# Shaping a nanobody against a sulfur carrier protein

A histidine sits on a helix of the target, offering a binder both a flat ring to lean on and nitrogens for hydrogen bonding. Around it lie hydrophobic side chains and a few charges. The protein is the molybdopterin synthase sulfur carrier subunit from Bacteroidota, and the binder is a nanobody. Every structure and outcome here comes from a structural model, so the effects are plausible predictions that no experiment has checked.

Target: MPTLIIPTPLRKFTDSQGTFSAPADTVKSLLASLAEAHPGLKPHLFEDSGALRSFIRVYVGDEDIHALQGEDTPLDGRDDVSIIPAIAGGVGRSIL

Starting nanobody: EVQLVESGGGLVQAGGSLRLSCVASGITFGSTITAWYRQPPGNERDWVATIGDGDTSYADSVKGRFTVSRDNAKNTLYLQMNSLEPEDTATYYCWDMINDIWGQGTLVTVSS

Predicted complex (target, then binder):
């Protein structure tokens, strides 16, 4: 099963668990399984449309899914998926 | 030290309006993702609204009535609450997602 790595600030919504694993063929299905298991994350990950929020970046290994197939990026049981809220953290101000 | 301080709560009649403020010190709101939560008496905290880098979102129960905004010059987060209902009675908190910091809360009571 692929493994999703939970960023520290969001672990309050996952019973303090740093990882989540579920059967999933794509990034989209893994994220949907996470939001179903931990509903408190849903408003912080997804817009009402179901799309990822603009401040959420998702990686498969060290590759941003924008460089892959987006949410349709296929997963296998050895893949690590990371959620990263806001690229900048404290740096976004200097980019703008 | 990092602090978030909410203000603007009070007693208001149903159909009324309030504007809540959350002033930050020790962080700059323009570089973080912030949210409003509320805790009705005897209940858990519920998400209300989120604002990030150009992205806003709202709970279904408040859409069309509440507006989140941010004034970076004043380092202040706002929640404009219109058409208030008794079910909006709660302590309202601001939350900074990146630094995982909460304010102390401001009480809003909506009477019928």
């Amino acid at each position: 099963m692929p493994t999703l790595i939970i960023p520290t600030p969001l672990r309050k919504f996952t019973d303090s668990q740093g990882t989540f694993s579920a059967p999933a063929d794509t990034v989209k299905s893994l994220l949907a399984s996470l939001a179903e298991a931990h509903p408190g994350l849903k408003p912080h990950l997804f817009e009402d449309s179901g799309a990822l929020r603009s401040f959420i970046r998702v990686y498969v290994g060290d590759e941003d899914i924008h460089a892959l197939q987006g949410e349709d990026t296929p997963l296998d049981g050895r893949d690590d998926v990371s959620i990263i809220p806001a690229i900048a953290g404290g740096v976004g101000r200097s980019i703008l | 030290e990092v602090q978030l301080v909410e203000s603007g709560g009070g007693l208001v009649q149903a159909g009324g309006s309030l504007r809540l403020s959350c002033v930050a010190s020790g962080i700059t709101f323009g570089s973080t993702i912030t949210a409003w939560y509320r805790q009705p008496p005897g209940n858990e905290r519920d998400w209300v609204a989120t604002i990030g880098d150009g992205d806003t979102s709202y709970a279904d129960s408040v859409k069309g009535r509440f507006t989140v905004s941010r004034d970076n010059a004043k380092n202040t987060l706002y929640l404009q609450m219109n058409s208030l209902e008794p079910e909006d009675t709660a302590t309202y908190y601001c939350w900074d997602m990146i630094n995982d910091i909460w304010g102390q809360g401001t009480l809003v009571t909506v009477s019928s």

Numbering runs sequentially along each chain, without an antibody scheme. Each step changes the nanobody and is compared with the incumbent, the best design so far.

At the start, the binder's Tyr37, Trp95 and Met97 surround that histidine, the target's His44. Of the binding loops, CDR1 lies by the target's Phe55 and the stretch from Pro85 onward, CDR2 faces its Arg53 and Ser54, and CDR3 reaches its Leu10, Lys12 and Phe13.

## CDR1 and CDR2 around His44 and Phe55

Step 1 changes threonine 32 to valine in CDR1, for a predicted gain. Thr32 has no steady contact, and Val32, similar in shape but without the hydroxyl, only grazes the target's Ala88. The pose shifts: the binder's Ile33 leaves the target's Phe55 and Pro85, while its Thr50 settles against the target's Arg53. The benefit may lie in this reseating. Val32 is carried forward.

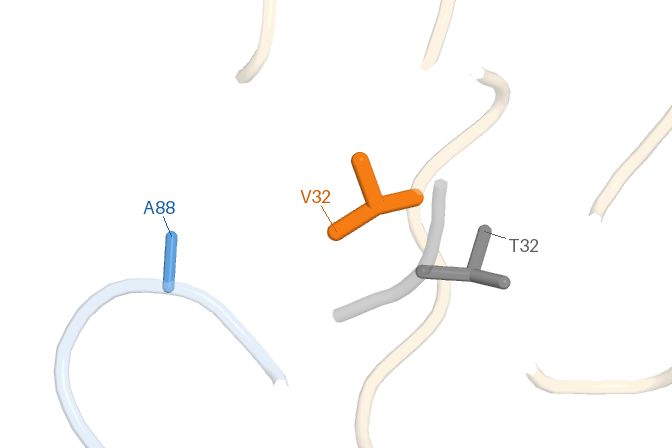
Threonine 32 to valine near Ala88, with the old side chain gray, the new one orange and the target's residues blue. These views use one predicted model apiece and draw its polar contacts as dashes; the discussion ignores those that don't recur across predictions.

Step 2 changes isoleucine 33 to glutamate in CDR1 and threonine 56 to isoleucine in CDR2, giving a better predicted binder. Where Ile33 had lost its partners, Glu33 hydrogen-bonds to the target's His44 and lies against that ring and Phe55. A carboxylate on a short carbon chain plausibly suits this mixed surface. Position 56 remains peripheral. New hydrogen bonds also join the binder's Ser31 and Thr50 to the target's backbone at Ala88 and Pro43, respectively. Both changes are kept.

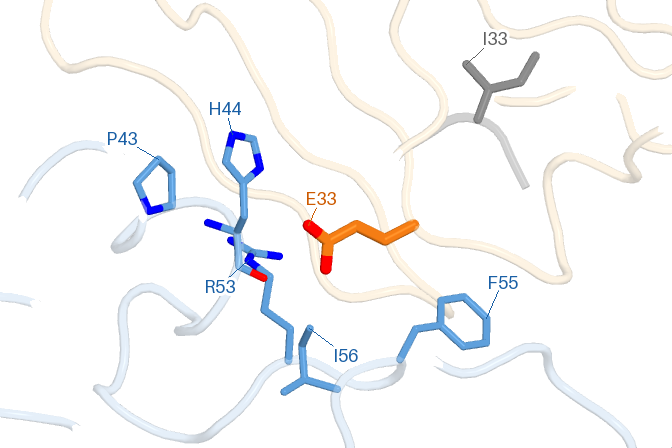
Isoleucine 33 to glutamate by the target's His44 and Phe55, with the old binder laid onto the new pose.

Step 3 combines serine 31 to leucine, glutamate 33 to glutamine, aspartate 53 to glycine and isoleucine 56 to threonine. The calculation disfavors the set. Leu31 keeps the backbone bond to the target's Ala88, but neutral Gln33 bonds to the backbone of His44 and no longer rests against it. Gly53 has no side chain to cover the target's Phe55. Either loss could matter, and the incumbent stays.

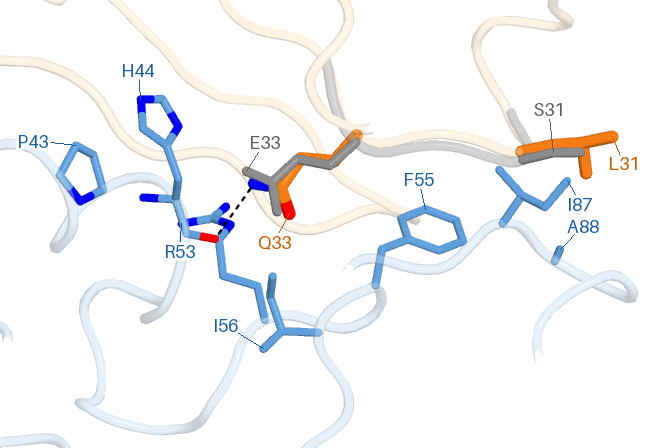
Glutamate 33 to glutamine and serine 31 to leucine, with the target's His44, Phe55 and Ala88.

In step 4, threonine 50 to alanine and aspartate 53 to threonine bring a large predicted loss. The model cannot place this binder reliably. Alanine lacks a hydroxyl for the bond to the target's Pro43, and branched threonine may fit poorly where Asp53 meets its Ser54 and Phe55. These CDR2 changes cannot be judged separately, and both are dropped.

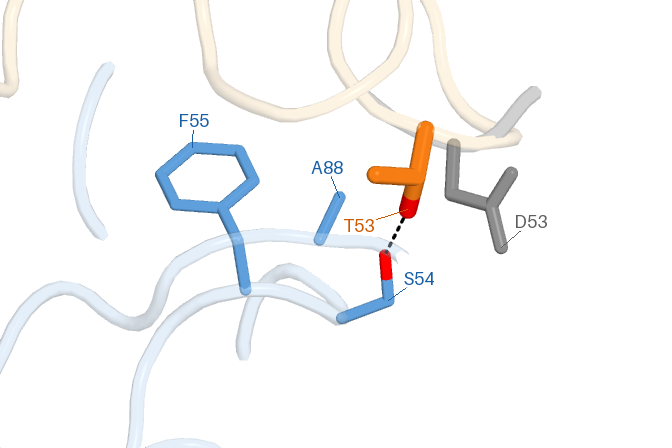
Aspartate 53 to threonine beside the target's Ser54 and Phe55.

## The stretch from Pro85 to Ala88 and its surroundings

Step 5 changes valine 32 to isoleucine and, in CDR3, isoleucine 98 to glutamate, making a much poorer predicted binder. Position 32 trades the target's Ile87 for Pro85. Ile98 covers both, whereas Glu98 holds neither, probably because a charge has little to gain from nonpolar side chains. Hydrogen bonds from CDR2 to the target's Pro43 and Ser54 also go. The incumbent stands.

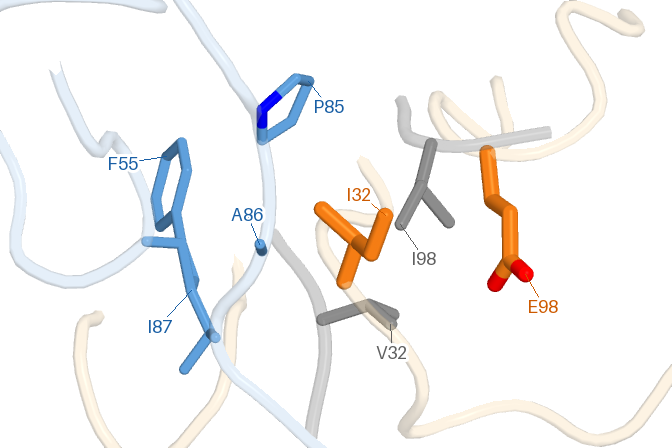
Isoleucine 98 to glutamate and valine 32 to isoleucine near the target's Pro85 and Ile87.

Step 6 returns valine 32 to threonine and glutamate 33 to isoleucine, and is strongly disfavored by the calculation. Thr32 only skims the target's Ile87. Ile33 reaches its Phe55 and Ile87 but abandons His44, and the bonds to the target's backbone at Ala88 and Pro43 vanish. The new hydrophobic contacts apparently cannot compensate, so Val32 and Glu33 remain.

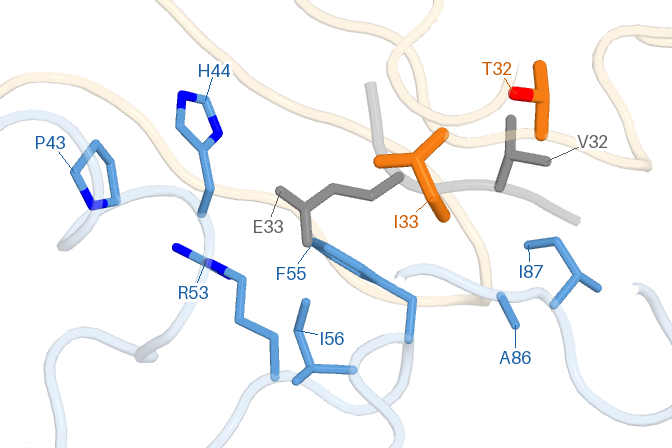
Glutamate 33 to isoleucine and valine 32 to threonine, with the target's His44, Phe55 and Ile87.

Step 7 makes the changes glycine 30 to serine, serine 31 to leucine, glycine 52 to alanine and aspartate 53 to glycine. The predicted loss is large, and no dependable pose emerges. Leu31 and Gly53 allowed a pose in step 3, so suspicion falls on the replaced glycines, both at the edge of the target's Phe55, or on the combination. Glycine permits backbone angles that other residues resist. Nothing is kept.

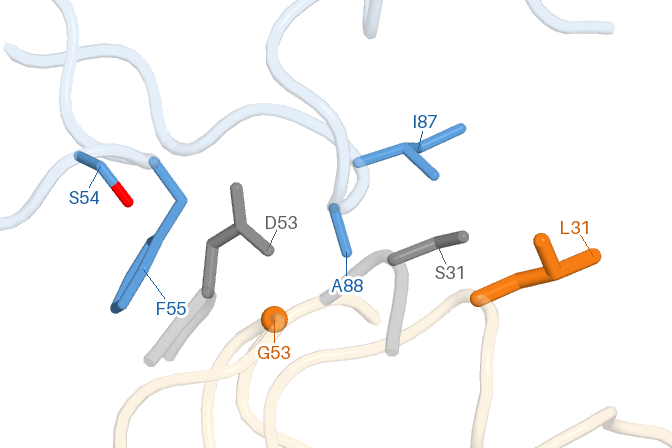
Serine 31 to leucine and aspartate 53 to glycine near the target's Phe55 and Ala88.

With aspartate 53 to glutamine and aspartate 100 to tyrosine, step 8 yields a far poorer predicted binder. Its placement is uncertain. In the incumbent, CDR3's Asp100 rests on the target's Pro9 and forms a salt bridge with Lys12, which uncharged tyrosine cannot reproduce. The longer Gln53 may also disturb CDR2. Both aspartates stay.

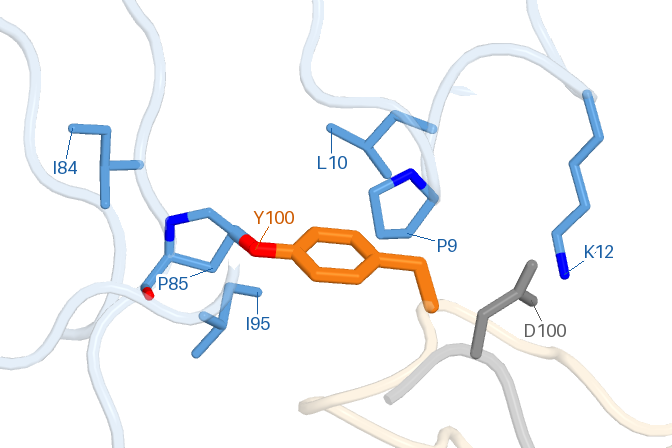
Aspartate 100 to tyrosine beside the target's Pro9, Leu10 and Lys12.

Step 9, serine 31 to valine with alanine 35 to isoleucine, is heavily disfavored by the calculation. Val31 loses the backbone bond to the target's Ala88. Ile35 presses on the target's His44, which alanine only brushed, while the binder's Glu33 loses its hold there. The added bulk may crowd out an existing partner. The pair is discarded.

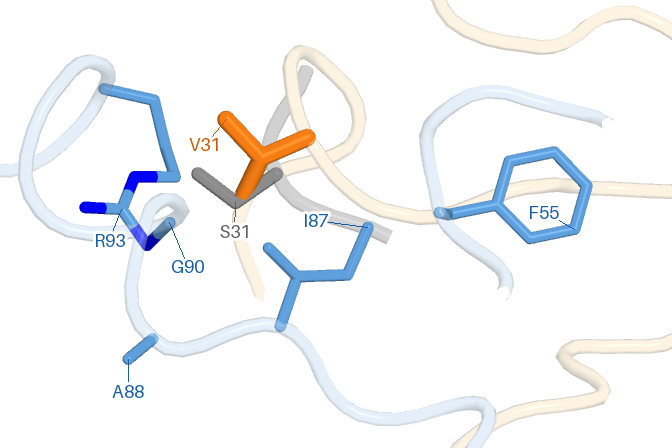
Serine 31 to valine near the target's Phe55, Ile87 and Ala88.

## CDR3 against Leu10 and Pro85

Step 10 changes methionine 97 to leucine and isoleucine 98 to valine, and the calculation favors the pair. Met97 touches the target's Leu10, Ile56 and Pro85; Leu97 keeps Leu10 and Pro85 but exchanges Ile56 for His44. Val98 still covers the target's Pro85 and Ile87. More compact hydrophobic side chains may seat the loop better. This design becomes the incumbent.

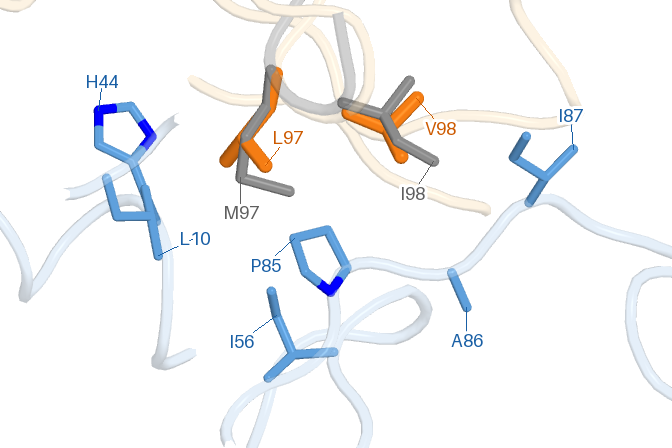
Methionine 97 to leucine and isoleucine 98 to valine among the target's Leu10, His44, Pro85 and Ile87.

## The rim and centre of the interface

Step 11 changes threonine 28 to isoleucine and serine 31 to threonine, leaving the prediction about level. Position 28 has no lasting contact either way. Thr31, like serine, rests on the target's Ala88 and bonds to it backbone to backbone, which needs no particular side-chain group. The incumbent is retained.

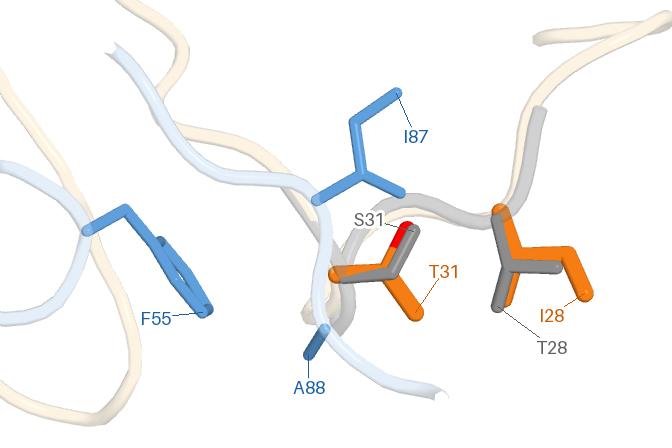
Serine 31 to threonine and threonine 28 to isoleucine, with the target's Phe55, Ile87 and Ala88.

Step 12 pairs threonine 28 to isoleucine with glycine 30 to serine, with no clear predicted gain or loss. Ser30 grazes the target's Phe55 as glycine does. The bond from the binder's Glu33 to the target's His44 disappears, suggesting that this bond alone is not decisive. Neither change is adopted.

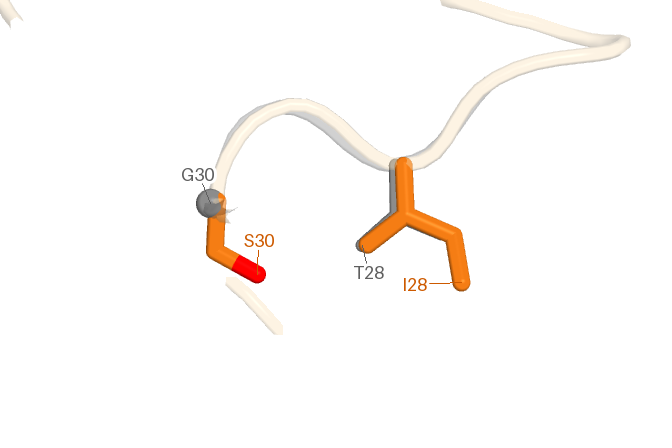
Glycine 30 to serine and threonine 28 to isoleucine, with no target residue close enough to be drawn.

In step 13, serine 31 to threonine by itself makes little predicted difference. The contacts with the target's Ala88 persist, so the extra methyl group seems merely tolerated. Ser31 stays in the incumbent.

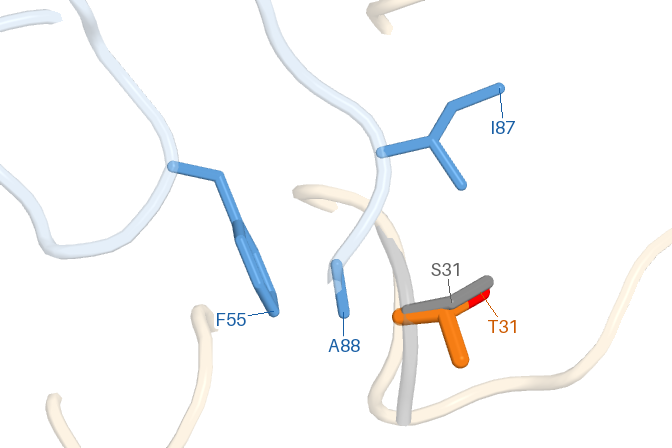
Serine 31 to threonine beside the target's Ile87 and Ala88.

Step 14 changes glycine 30 to leucine and glycine 52 to arginine, at a large predicted loss. The model finds no convincing pose. Gly52 lies by the target's Ser54 and Phe55, where arginine would add bulk and a positive charge near Arg53. Both variants replacing Gly52 lose their pose, although neither isolates it. The incumbent holds.

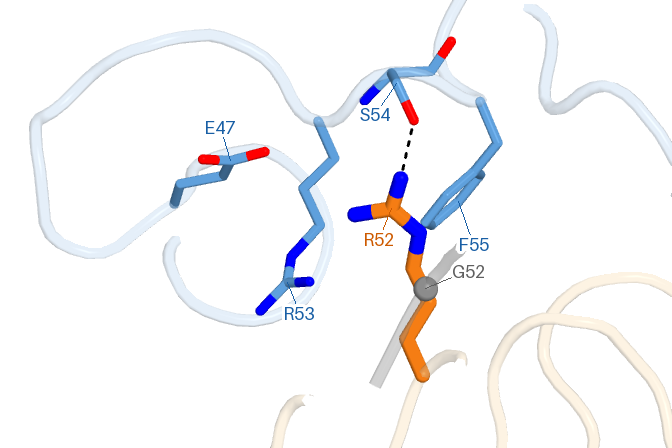
Glycine 52 to arginine near the target's Arg53, Ser54 and Phe55.

Glutamate 33 to tryptophan and leucine 97 to isoleucine make step 15 a much poorer predicted binder. Trp33 spreads across the target's Leu10, His44, Leu45, Phe55, Ile56 and Pro85, while Ile97 leaves Leu10 and Pro85 and picks up Pro9. CDR1 also loses contacts with the target's Ile87 and Ala88. The large ring may fill the centre by displacing its neighbours, so broader contact need not mean better fit. Both changes are rejected.

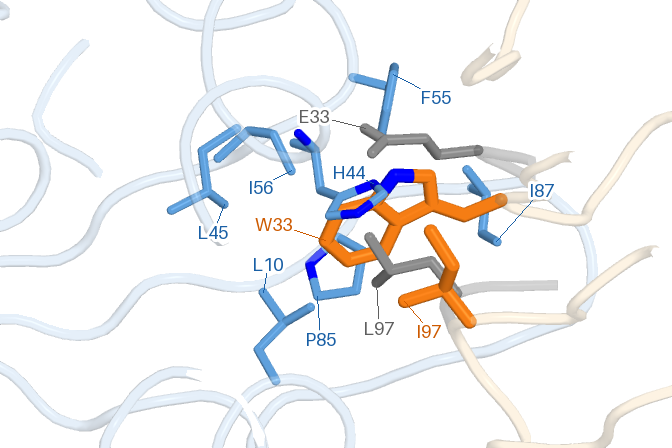
Glutamate 33 to tryptophan and leucine 97 to isoleucine among the target's Leu10, His44, Phe55 and Pro85.

Step 16, isoleucine 56 to asparagine, is disfavored by the calculation. Both side chains only brush the target's Asp48 and Arg53, so their direct contacts do not explain this. The backbone bond from the binder's Asp53 to the target's Ser54 is lost, hinting that Ile56 supports the shape of CDR2. Isoleucine stays.

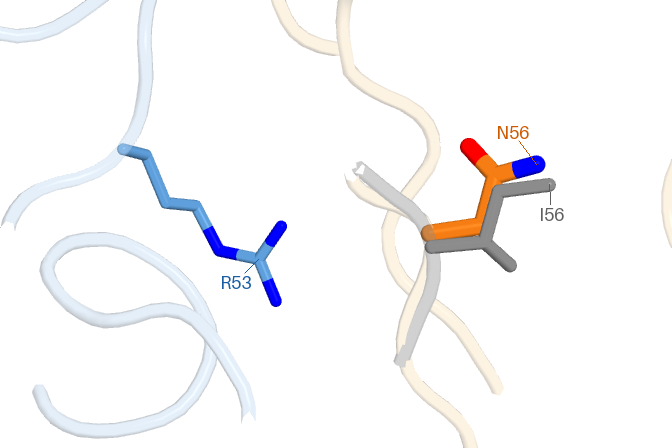
Isoleucine 56 to asparagine near the target's Arg53.

Step 17 combines phenylalanine 29 to leucine, glycine 30 to serine, serine 31 to threonine and asparagine 99 to arginine, for a predicted gain. Position 29 stays clear of the target, and positions 30 and 31 keep their contacts. Arg99 comes within slight reach of the target's Ile87, and the binder's Val98 now also meets the target's Leu96. Since Ser30 and Thr31 looked neutral earlier, the benefit may come from Leu29, Arg99 or the combination. All four are carried forward.

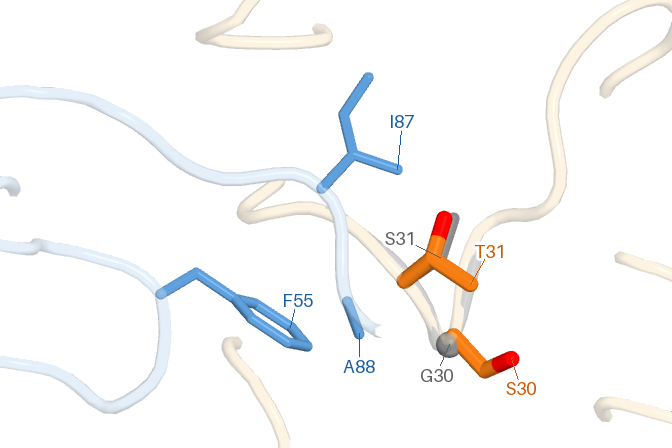
Serine 31 to threonine and glycine 30 to serine near the target's Phe55, Ile87 and Ala88.

Step 18 changes threonine 50 to tyrosine, which the calculation strongly disfavors. No trustworthy pose remains. Thr50 bonds to the target's backbone at Pro43 and lies against its Arg53. Tyrosine also has a hydroxyl, but carries it at the far end of a ring that is probably too large here. Threonine is retained.

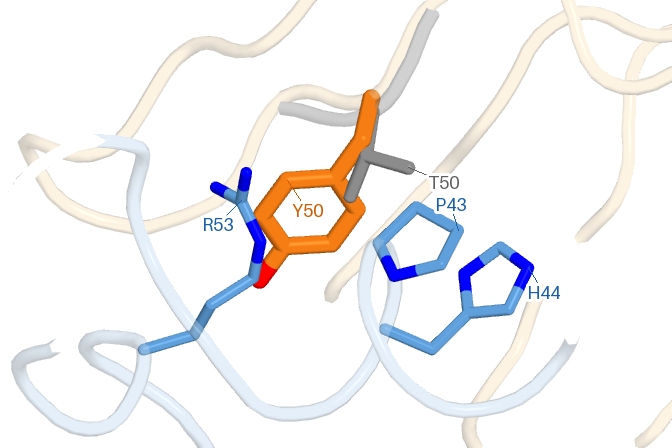
Threonine 50 to tyrosine by the target's Pro43, His44 and Arg53, with the variant laid onto the earlier design's pose.

## What this target wants from a binder

The best design is that of step 17, which includes the changes from steps 1, 2 and 10. It is a far better predicted binder than the start, with a confidently modelled interface.

Final nanobody: EVQLVESGGGLVQAGGSLRLSCVASGITLSTVETAWYRQPPGNERDWVATIGDGDISYADSVKGRFTVSRDNAKNTLYLQMNSLEPEDTATYYCWDLVRDIWGQGTLVTVSS

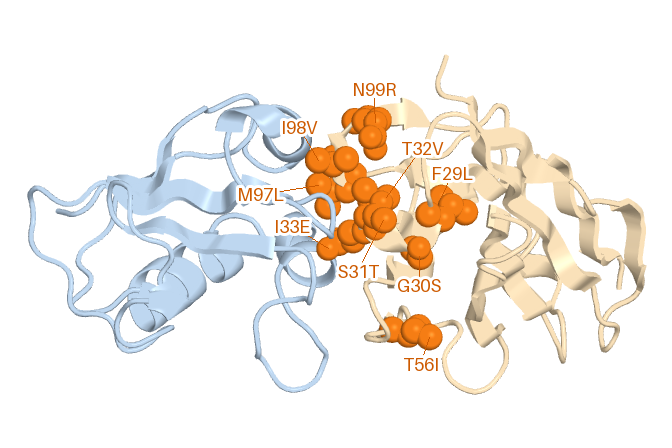
The whole final complex, with the target pale blue, the binder pale orange and side chains that differ from the start as orange spheres.

The predictions favor surrounding the target's His44 with the binder's Glu33 and Tyr37 as hydrogen-bond partners and Trp95 and Leu97 as hydrophobic neighbours. Against the target's Pro85 and Ile87 they favor compact nonpolar residues, Val32 and Val98. Serine or threonine at binder position 31 suits the backbone pairing with the target's Ala88.

In CDR2, the predictions favor small, polar Thr50 at the target's Pro43, Asp53 by its Ser54 and Phe55, and Gly52 and Ile56 in apparent supporting roles. The binder's Asp55 and Asp100 form salt bridges with the target's Arg53 and Lys12, respectively. Asp55, like Tyr37 and Trp95, is never varied, so its importance rests on contacts alone.

The calculation disfavors tyrosine at binder position 50 and asparagine at 56. It also disfavors designs with added bulk at 35 or 52, tryptophan at 33, a negative charge at 98 or no charge at 100, though each of these comes with other changes. Overall, the predictions favor side chains that fit without displacing the existing hydrogen bonds.